Side-chain chemistry at a minibinder interface with a YlxR domain-containing protein

This site on a YlxR domain-containing protein places a cluster of arginines beside a nonpolar patch of tryptophan, methionine and proline. A binder must accommodate both, and pay for the water it strips from every charge it buries. All structures and outcomes here come from computed assessments of the interface, not from measurements of binding.

The target sequence is: MRRETGAQGIWSNMEPVRTCVGCRARATRSSLLRVVAKEVIPEDGVPEGRALVVDESATLPGRGAWLHPSRECFHTAVTRRAFGRALRVEGVLDTTTLENRLNGTVNP

The starting binder, a 93-residue helical protein, is: DPNVRLLNQLIKDLEQIRANGIIVLKGRKKDDLRRMIAFMEDQIKDIAADNEEVMEDVPDYLKKKFEKKMKRVRKLLKADRKLLKQLEAAAAQ

This is the structural model for those sequences.
């Protein structure tokens, strides 16, 4: 049980804070998904572009983006092309795997 | 404007980090100091990355305000790290 005296907001708990790429609100890191771009390599071994995947353990190397686990924030980020900017990647990003991951999420 | 709103929030977060950094300078326990310093360093890294995304889309006065706050916070954390290093050296003899 945590007691808060004289402190305000998330800093009193020393929880990391990140910015959601969809809604641009700051939120605790534990309330967000880390999303990274993964190179897609088909059977012929030639890279074919990149796909967005959830870094479930937040340990994958490289640049990441943070996202509320909600379809609303996902669609906002896609509409604004925020994933490409946040991850500093150019070209087409396959969002299918990330969208499928969010389909089972009930927390809006 | 979403970019201005985010930058203002980042400035506010830097102000909170500064306040916590002053607390560290007042000689807290070593374990608390290490944890607090590491947390503040992580948050500064995130704040700097978010600022890079919005810097070109905000008024210059906000850019300058952010940079001034960040510079002061980085200087404060450097002092906090120096204090922690001194405490660790004393414990190690």
């Amino acid at each position: 049980m945590r007691r808060e005296t004289g402190a305000q907001g998330i800093w009193s708990n020393m929880e990391p804070v990140r910015t959601c790429v969809g809604c641009r609100a700051r939120a605790t890191r534990s309330s967000l998904l880390r999303v990274v771009a993964k190179e897609v390599i088909p059977e012929d071994g030639v890279p074919e572009g990149r796909a967005l995947v959830v870094d479930e353990s937040a340990t994958l190397p490289g640049r990441g983006a943070w996202l509320h686990p909600s379809r609303e924030c996902f669609h906002t980020a896609v509409t604004r092309r925020a994933f490409g900017r946040a991850l500093r990647v150019e070209g087409v990003l396959d969002t299918t795997t990330l969208e499928n991951r969010l389909n089972g999420t009930v927390n809006p | 404007d979403p970019n201005v709103r985010l930058l203002n929030q980042l400035i506010k977060d830097l102000e909170q980090i500064r306040a916590n950094g002053i607390i560290v300078l007042k000689g807290r326990k070593k374990d608390d100091l290490r944890r607090m310093i590491a947390f503040m360093e992580d948050q500064i890294k995130d704040i700097a990355a978010d600022n890079e995304e919005v810097m070109e889309d905000v008024p210059d006065y906000l850019k300058k305000k952010f940079e001034k706050k960040m510079k002061r916070v980085r200087k404060l954390l450097k002092a906090d790290r120096k204090l922690l290093k001194q405490l660790e050296a004393a414990a190690a003899q």

The binder's first two helices face the target. Each variant is built on the reference, meaning the best design so far, and compared with it. Swaps always name binder residues.

In D13A/I17R, both swaps fall in the first helix, where Asp13 forms a salt bridge with target Arg26 and Ile17 rests against target Trp11. The variant is predicted to be a far weaker hit than the reference. No reliable bound arrangement emerges. Losing a polar partner for Arg26 and adding positive charge near a basic surface could each contribute.

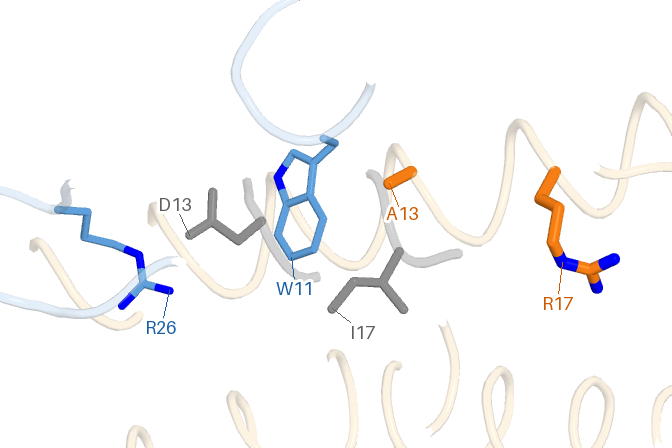
D13A/I17R is laid onto the earlier design's pose beside target Trp11 and Arg26, with old side chains gray, new ones orange and target residues blue. Each close-up shows one of several predicted models, with close polar atoms joined by dashes; the discussion ignores those that don't recur across predictions.

N3E/D13N changes that same aspartate and, in the same helix, Asn3, which hydrogen-bonds to target Arg24. Carrying these swaps, the binder is predicted to bind far more strongly, and it becomes the reference. Glu3 makes a salt bridge with Arg24, while Asn13 hydrogen-bonds to Arg26. Binder Gln9 gains a hydrogen bond to the Arg26 backbone, and binder Asn20 and Val24 meet target Ile10 and Trp11. The relocated charge may be better placed, though neither swap can be credited alone.

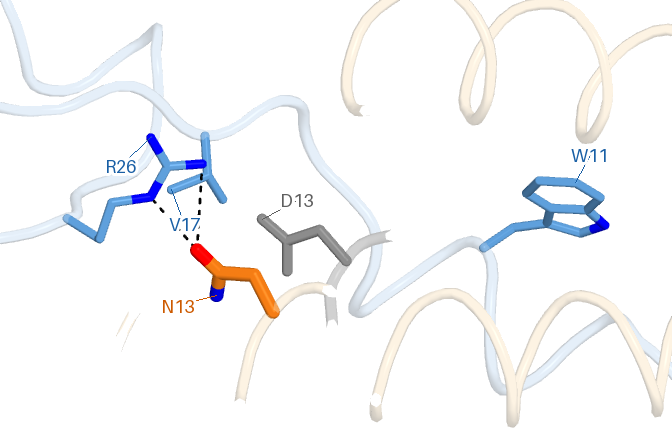
D13N is shown with target Trp11, Val17 and Arg26.

R35E/E53D alters the second helix, where Arg35 lies against target Trp11 and Glu53 pairs with target Arg24 and Arg88. After these swaps, the model shows a large loss in affinity. Glu35 pairs with target Arg3, Asp53 only grazes the target, and the binder shifts, giving up the new Gln9, Asn20 and Val24 contacts. The new ion pair may draw it out of register.

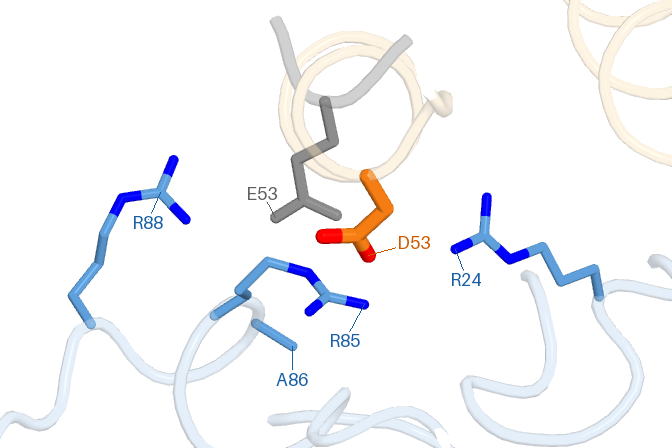
E53D is shown with target Arg24, Arg85, Ala86 and Arg88.

Consider L10W/D46E. Leu10, in the first helix, packs against target Arg26, and Asp46, in the second, pairs with that arginine while touching target Arg18. Predicted affinity is greatly lowered. Trp10 still contacts Arg26, but Glu46 pairs with Arg18 instead, and binder Asn13 loses its hydrogen bond. Larger side chains seem to disturb the arrangement around Arg26.

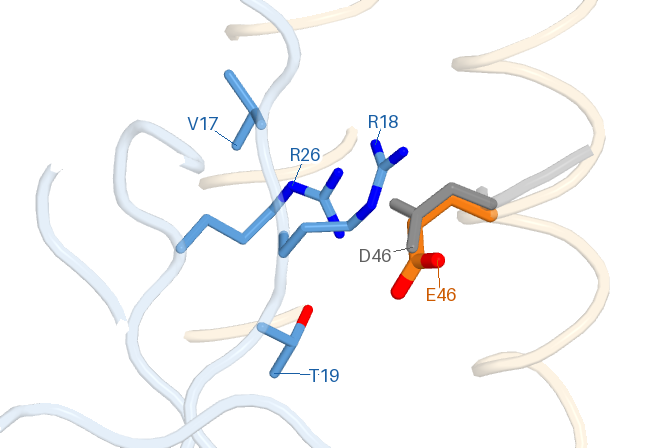
D46E is shown with target Val17, Arg18, Thr19 and Arg26.

L6V/D46E repeats the aspartate swap and shortens Leu6, another first-helix contact of target Arg26. Per the model, binding moves sharply downward. Val6 touches target Arg24 instead, Glu46 again turns to target Arg18, and the Gln9 hydrogen bond disappears. Salt bridges gained elsewhere evidently do not compensate for a less enclosed Arg26.

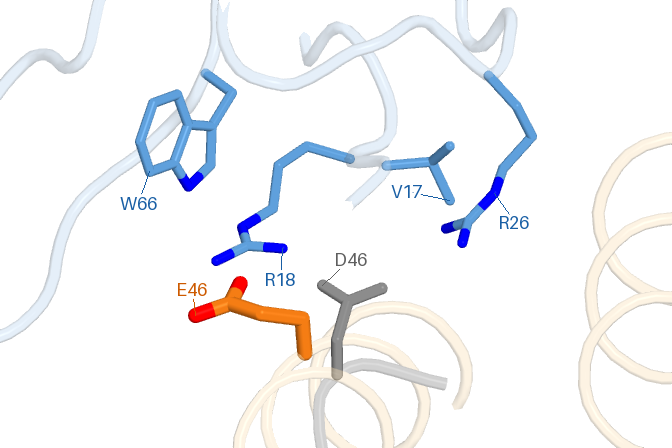
D46E is shown with target Val17, Arg18, Arg26 and Trp66.

F39Y/E53S changes Phe39, which covers target Met14, Glu15 and Pro16 from the second helix, and Glu53, the partner of target Arg24 and Arg88. This binder is a comparable hit in the prediction, and the reference stays. Tyr39 keeps only Met14, and Ser53 scarcely reaches Arg24. The Glu53 salt bridges thus look dispensable, so their loss alone is unlikely to explain R35E/E53D.

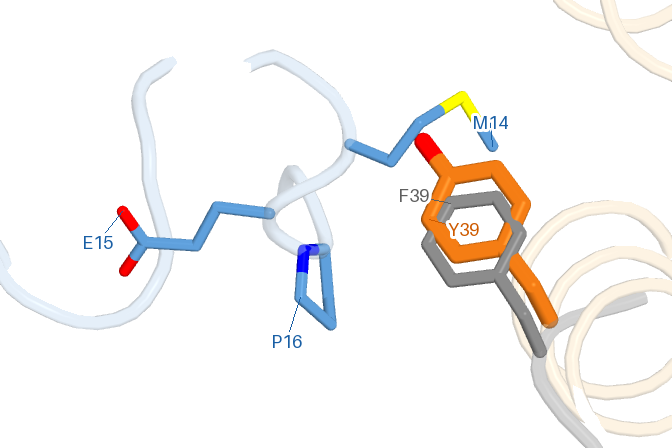
F39Y is shown with target Met14, Glu15 and Pro16.

M36Y/D42V replaces two second-helix residues: Met36, which nestles against target Trp11 and Met14, and Asp42, which pairs with target Arg18. Carrying them, the design is expected to be a much weaker binder. The model cannot place it with confidence. A rigid ring may fit poorly where methionine flexes, and valine offers Arg18 no countercharge.

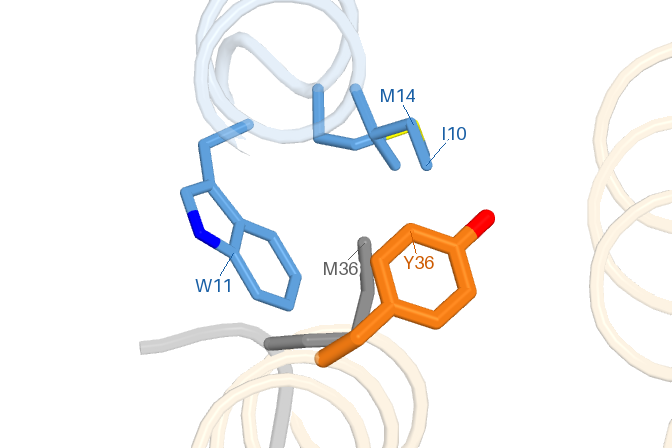
M36Y is shown with target Ile10, Trp11 and Met14.

L6A/D32W trims Leu6, beside target Arg26, and enlarges second-helix Asp32, which touches and hydrogen-bonds to target Trp11. After these swaps, computed affinity falls steeply. Ala6 merely brushes target Arg24, Trp32 touches Trp11 without the hydrogen bond, and Gln9 again loses its backbone bond. Added aromatic surface apparently cannot replace these specific contacts.

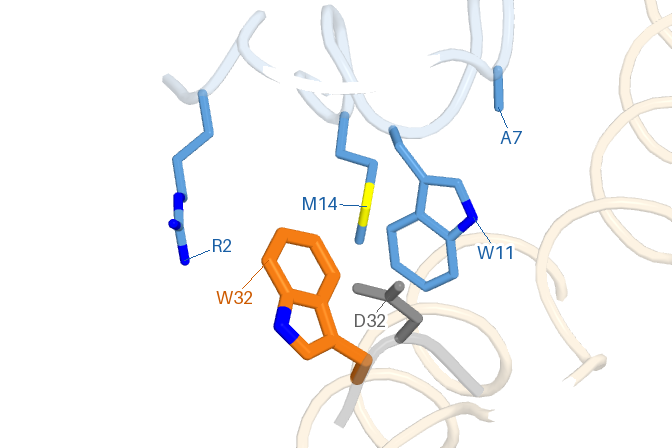
D32W is shown with target Arg2, Ala7, Trp11 and Met14.

Next comes L10K/E53D, at the leucine against target Arg26 and the glutamate bridging target Arg24 and Arg88. Modelled affinity is greatly lowered, and no dependable complex forms. Lysine would set a positive charge against Arg26, a plausible cause, although Asp53 is not cleared.

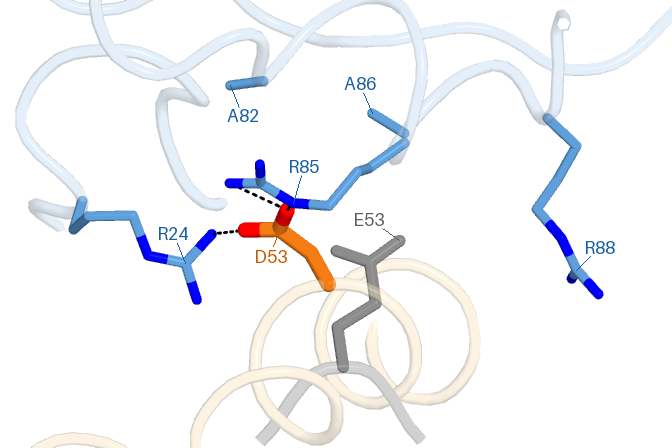
E53D is shown with target Arg24, Ala82, Arg85, Ala86 and Arg88.

L10Y/M36G changes the same leucine and removes the methionine side chain from target Trp11 and Met14. Per the model, binding moves downward. Tyr10 still packs against target Arg26, but Gly36 makes no lasting contact, and binder Glu53 loses target Arg88. Glycine probably leaves the nonpolar patch less covered and may loosen the helix.

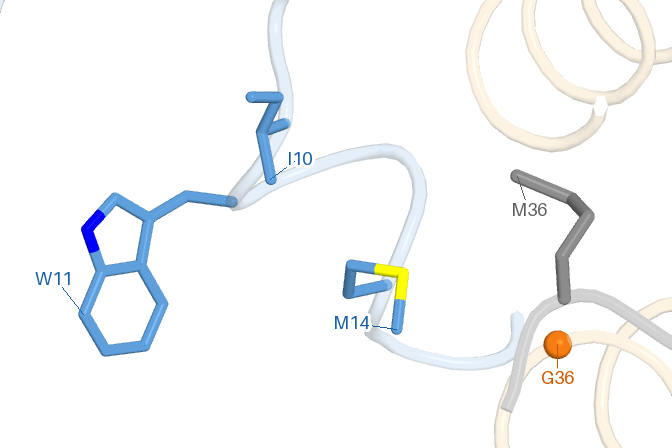
M36G is shown with target Ile10, Trp11 and Met14.

F39Y/D42Y replaces the phenylalanine over target Met14, Glu15 and Pro16 and the aspartate paired with target Arg18. The variant is a far weaker hit by prediction, with no convincing placement. Because Tyr39 was tolerated earlier, suspicion falls on position 42, where a bulky neutral ring replaces the carboxylate.

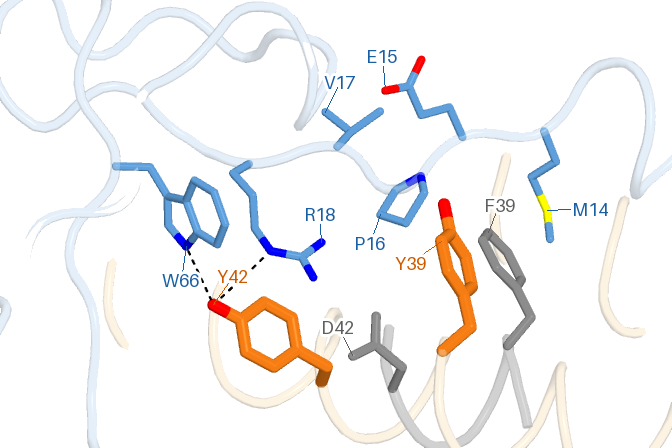
F39Y/D42Y is shown with target Met14, Glu15, Pro16, Val17, Arg18 and Trp66.

L6A/I23V shortens two first-helix residues, Leu6 at target Arg26 and Ile23 at target Gly6 and Ala7. Carrying these, the binder is predicted to bind much more weakly. Ala6 hardly touches the target, Val23 keeps only Gly6, and binder Gln9 and Asp50 lose packing and a salt bridge, respectively, with Arg26. The leucine may help organize its neighbors around that arginine.

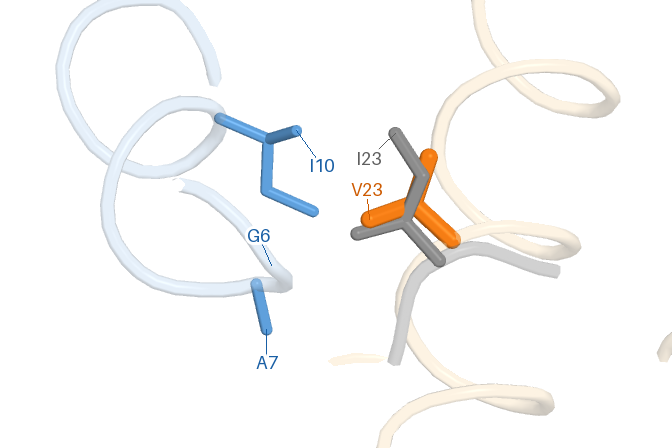
I23V is shown with target Gly6, Ala7 and Ile10.

L6E/D50N changes Leu6 again, along with second-helix Asp50, which hydrogen-bonds to target Thr19 and pairs with target Arg26. After these swaps, a large loss in affinity is predicted, and the binding mode is unresolved. An acid near arginine is evidently no guarantee, perhaps because position 6 needs nonpolar bulk. The effect of Asn50 cannot be separated.

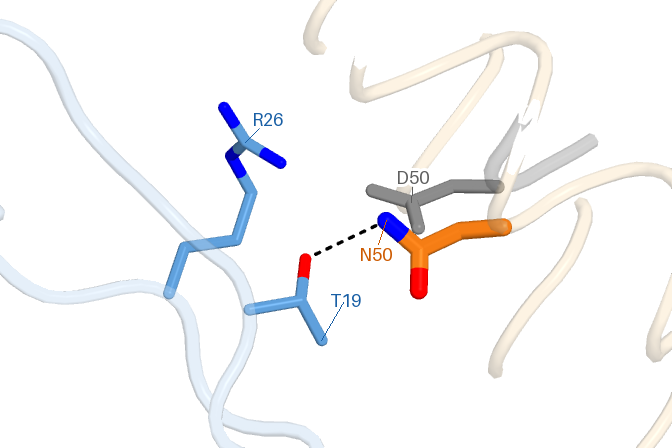
D50N is shown with target Thr19 and Arg26.

Consider E3R/R35Q, at the glutamate paired with target Arg24 and the arginine lying on target Trp11. Expected affinity is lowered substantially, and the binder finds no clear position. Its Arg3 would probably repel Arg24, while glutamine cannot offer the tryptophan ring a cation.

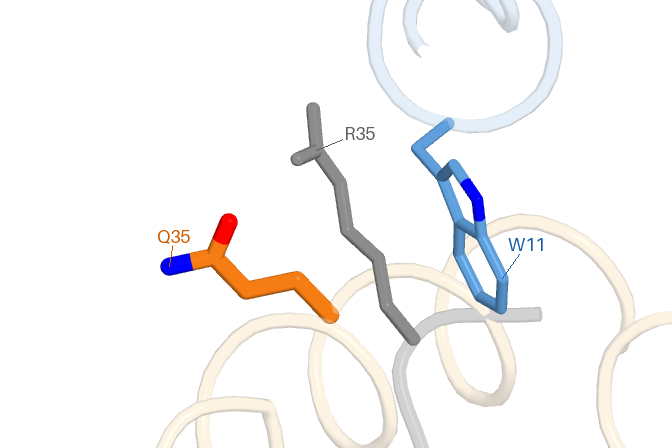
R35Q is shown with target Trp11.

D50S/D80N removes two acids: Asp50, at target Thr19 and Arg26, and third-helix Asp80, which has no stable target contact. Per the model, binding moves upward, and this variant becomes the reference. Ser50 hydrogen-bonds to both Thr19 and Arg26, binder Leu6 gains contact with Thr19, and Asn80 stays clear of the target. With Asp46 already serving Arg26, a small neutral residue may be cheaper to bury, though an indirect effect of Asn80 remains possible.

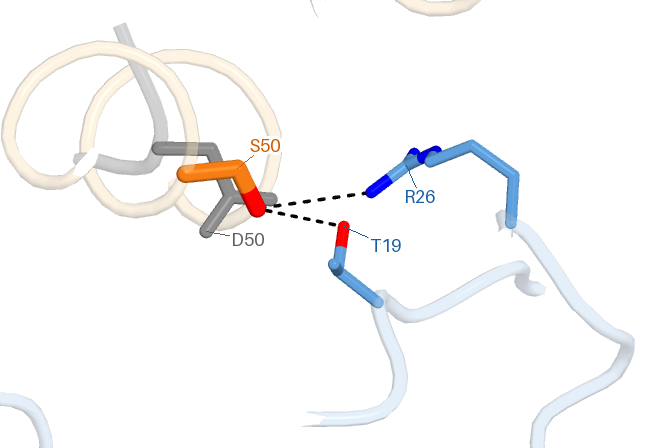
D50S is shown with target Thr19 and Arg26.

E3D/S50A shortens the acid paired with target Arg24 and removes the hydroxyl bonded to target Thr19 and Arg26. The computed result is a comparable hit, so the reference stays. Asp3 keeps the salt bridge, Ala50 makes only glancing contact, and binder Glu53 trades its Arg24 bridge for target Arg85. Small size and neutrality may matter more at position 50 than hydrogen bonding.

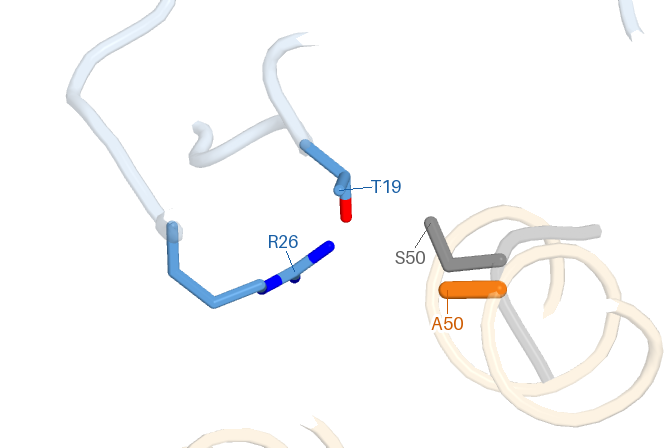
S50A is shown with target Thr19 and Arg26.

D42T/E52N neutralizes two second-helix acids, Asp42 at target Arg18 and Glu52 at target Arg88. Carrying these swaps, the binder is predicted to be far weaker, and no trustworthy complex results. Either lost salt bridge could matter, but the same outcome accompanies every replacement of Asp42 tried.

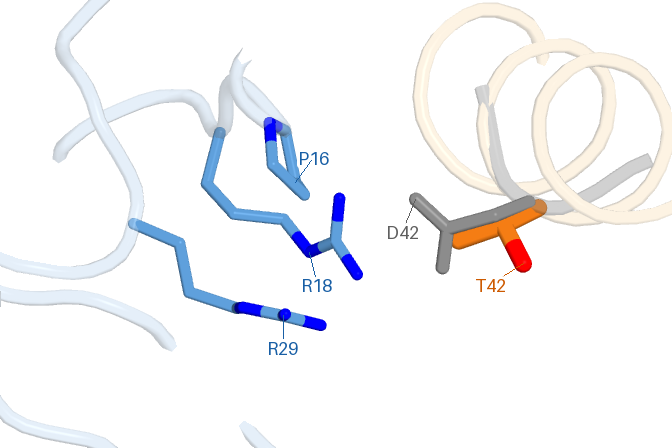
D42T is laid onto the earlier design's pose beside target Pro16, Arg18 and Arg29.

The best design overall therefore carries N3E/D13N/D50S/D80N. It is predicted to bind far better than the starting binder, with a confidently modelled interface.

Its sequence is: DPEVRLLNQLIKNLEQIRANGIIVLKGRKKDDLRRMIAFMEDQIKDIAASNEEVMEDVPDYLKKKFEKKMKRVRKLLKANRKLLKQLEAAAAQ

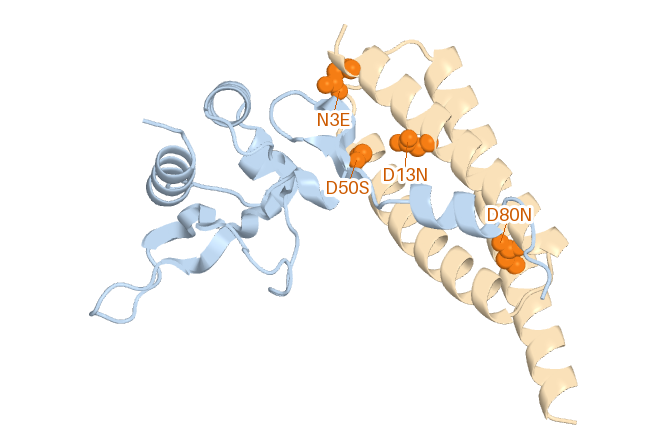
The final complex has the target in pale blue, the binder in pale orange and side chains that differ from the start as orange spheres.

Since all swaps came in pairs, preferences at single positions remain inferences. Around target Arg26, the predictions favor leucines at binder positions 6 and 10, Gln9 reaching the backbone, Asp46 as the countercharge, neutral Asn13, and a small neutral residue at 50. They also favor an acid of either length at 3 for target Arg24, and aspartate at 42 for target Arg18. Against the patch around target Trp11 and Met14, they favor keeping Asp32, Arg35, Met36 and an aromatic ring at 39, while position 53 appears to tolerate serine.

The predictions disfavor new positive charges facing the arginines, smaller or charged residues at 6, rings or lysine at 10, a longer acid at 46, and removal of the acid at 42. This target appears to want a few well-placed acids supported by close nonpolar packing, rather than as many salt bridges as possible.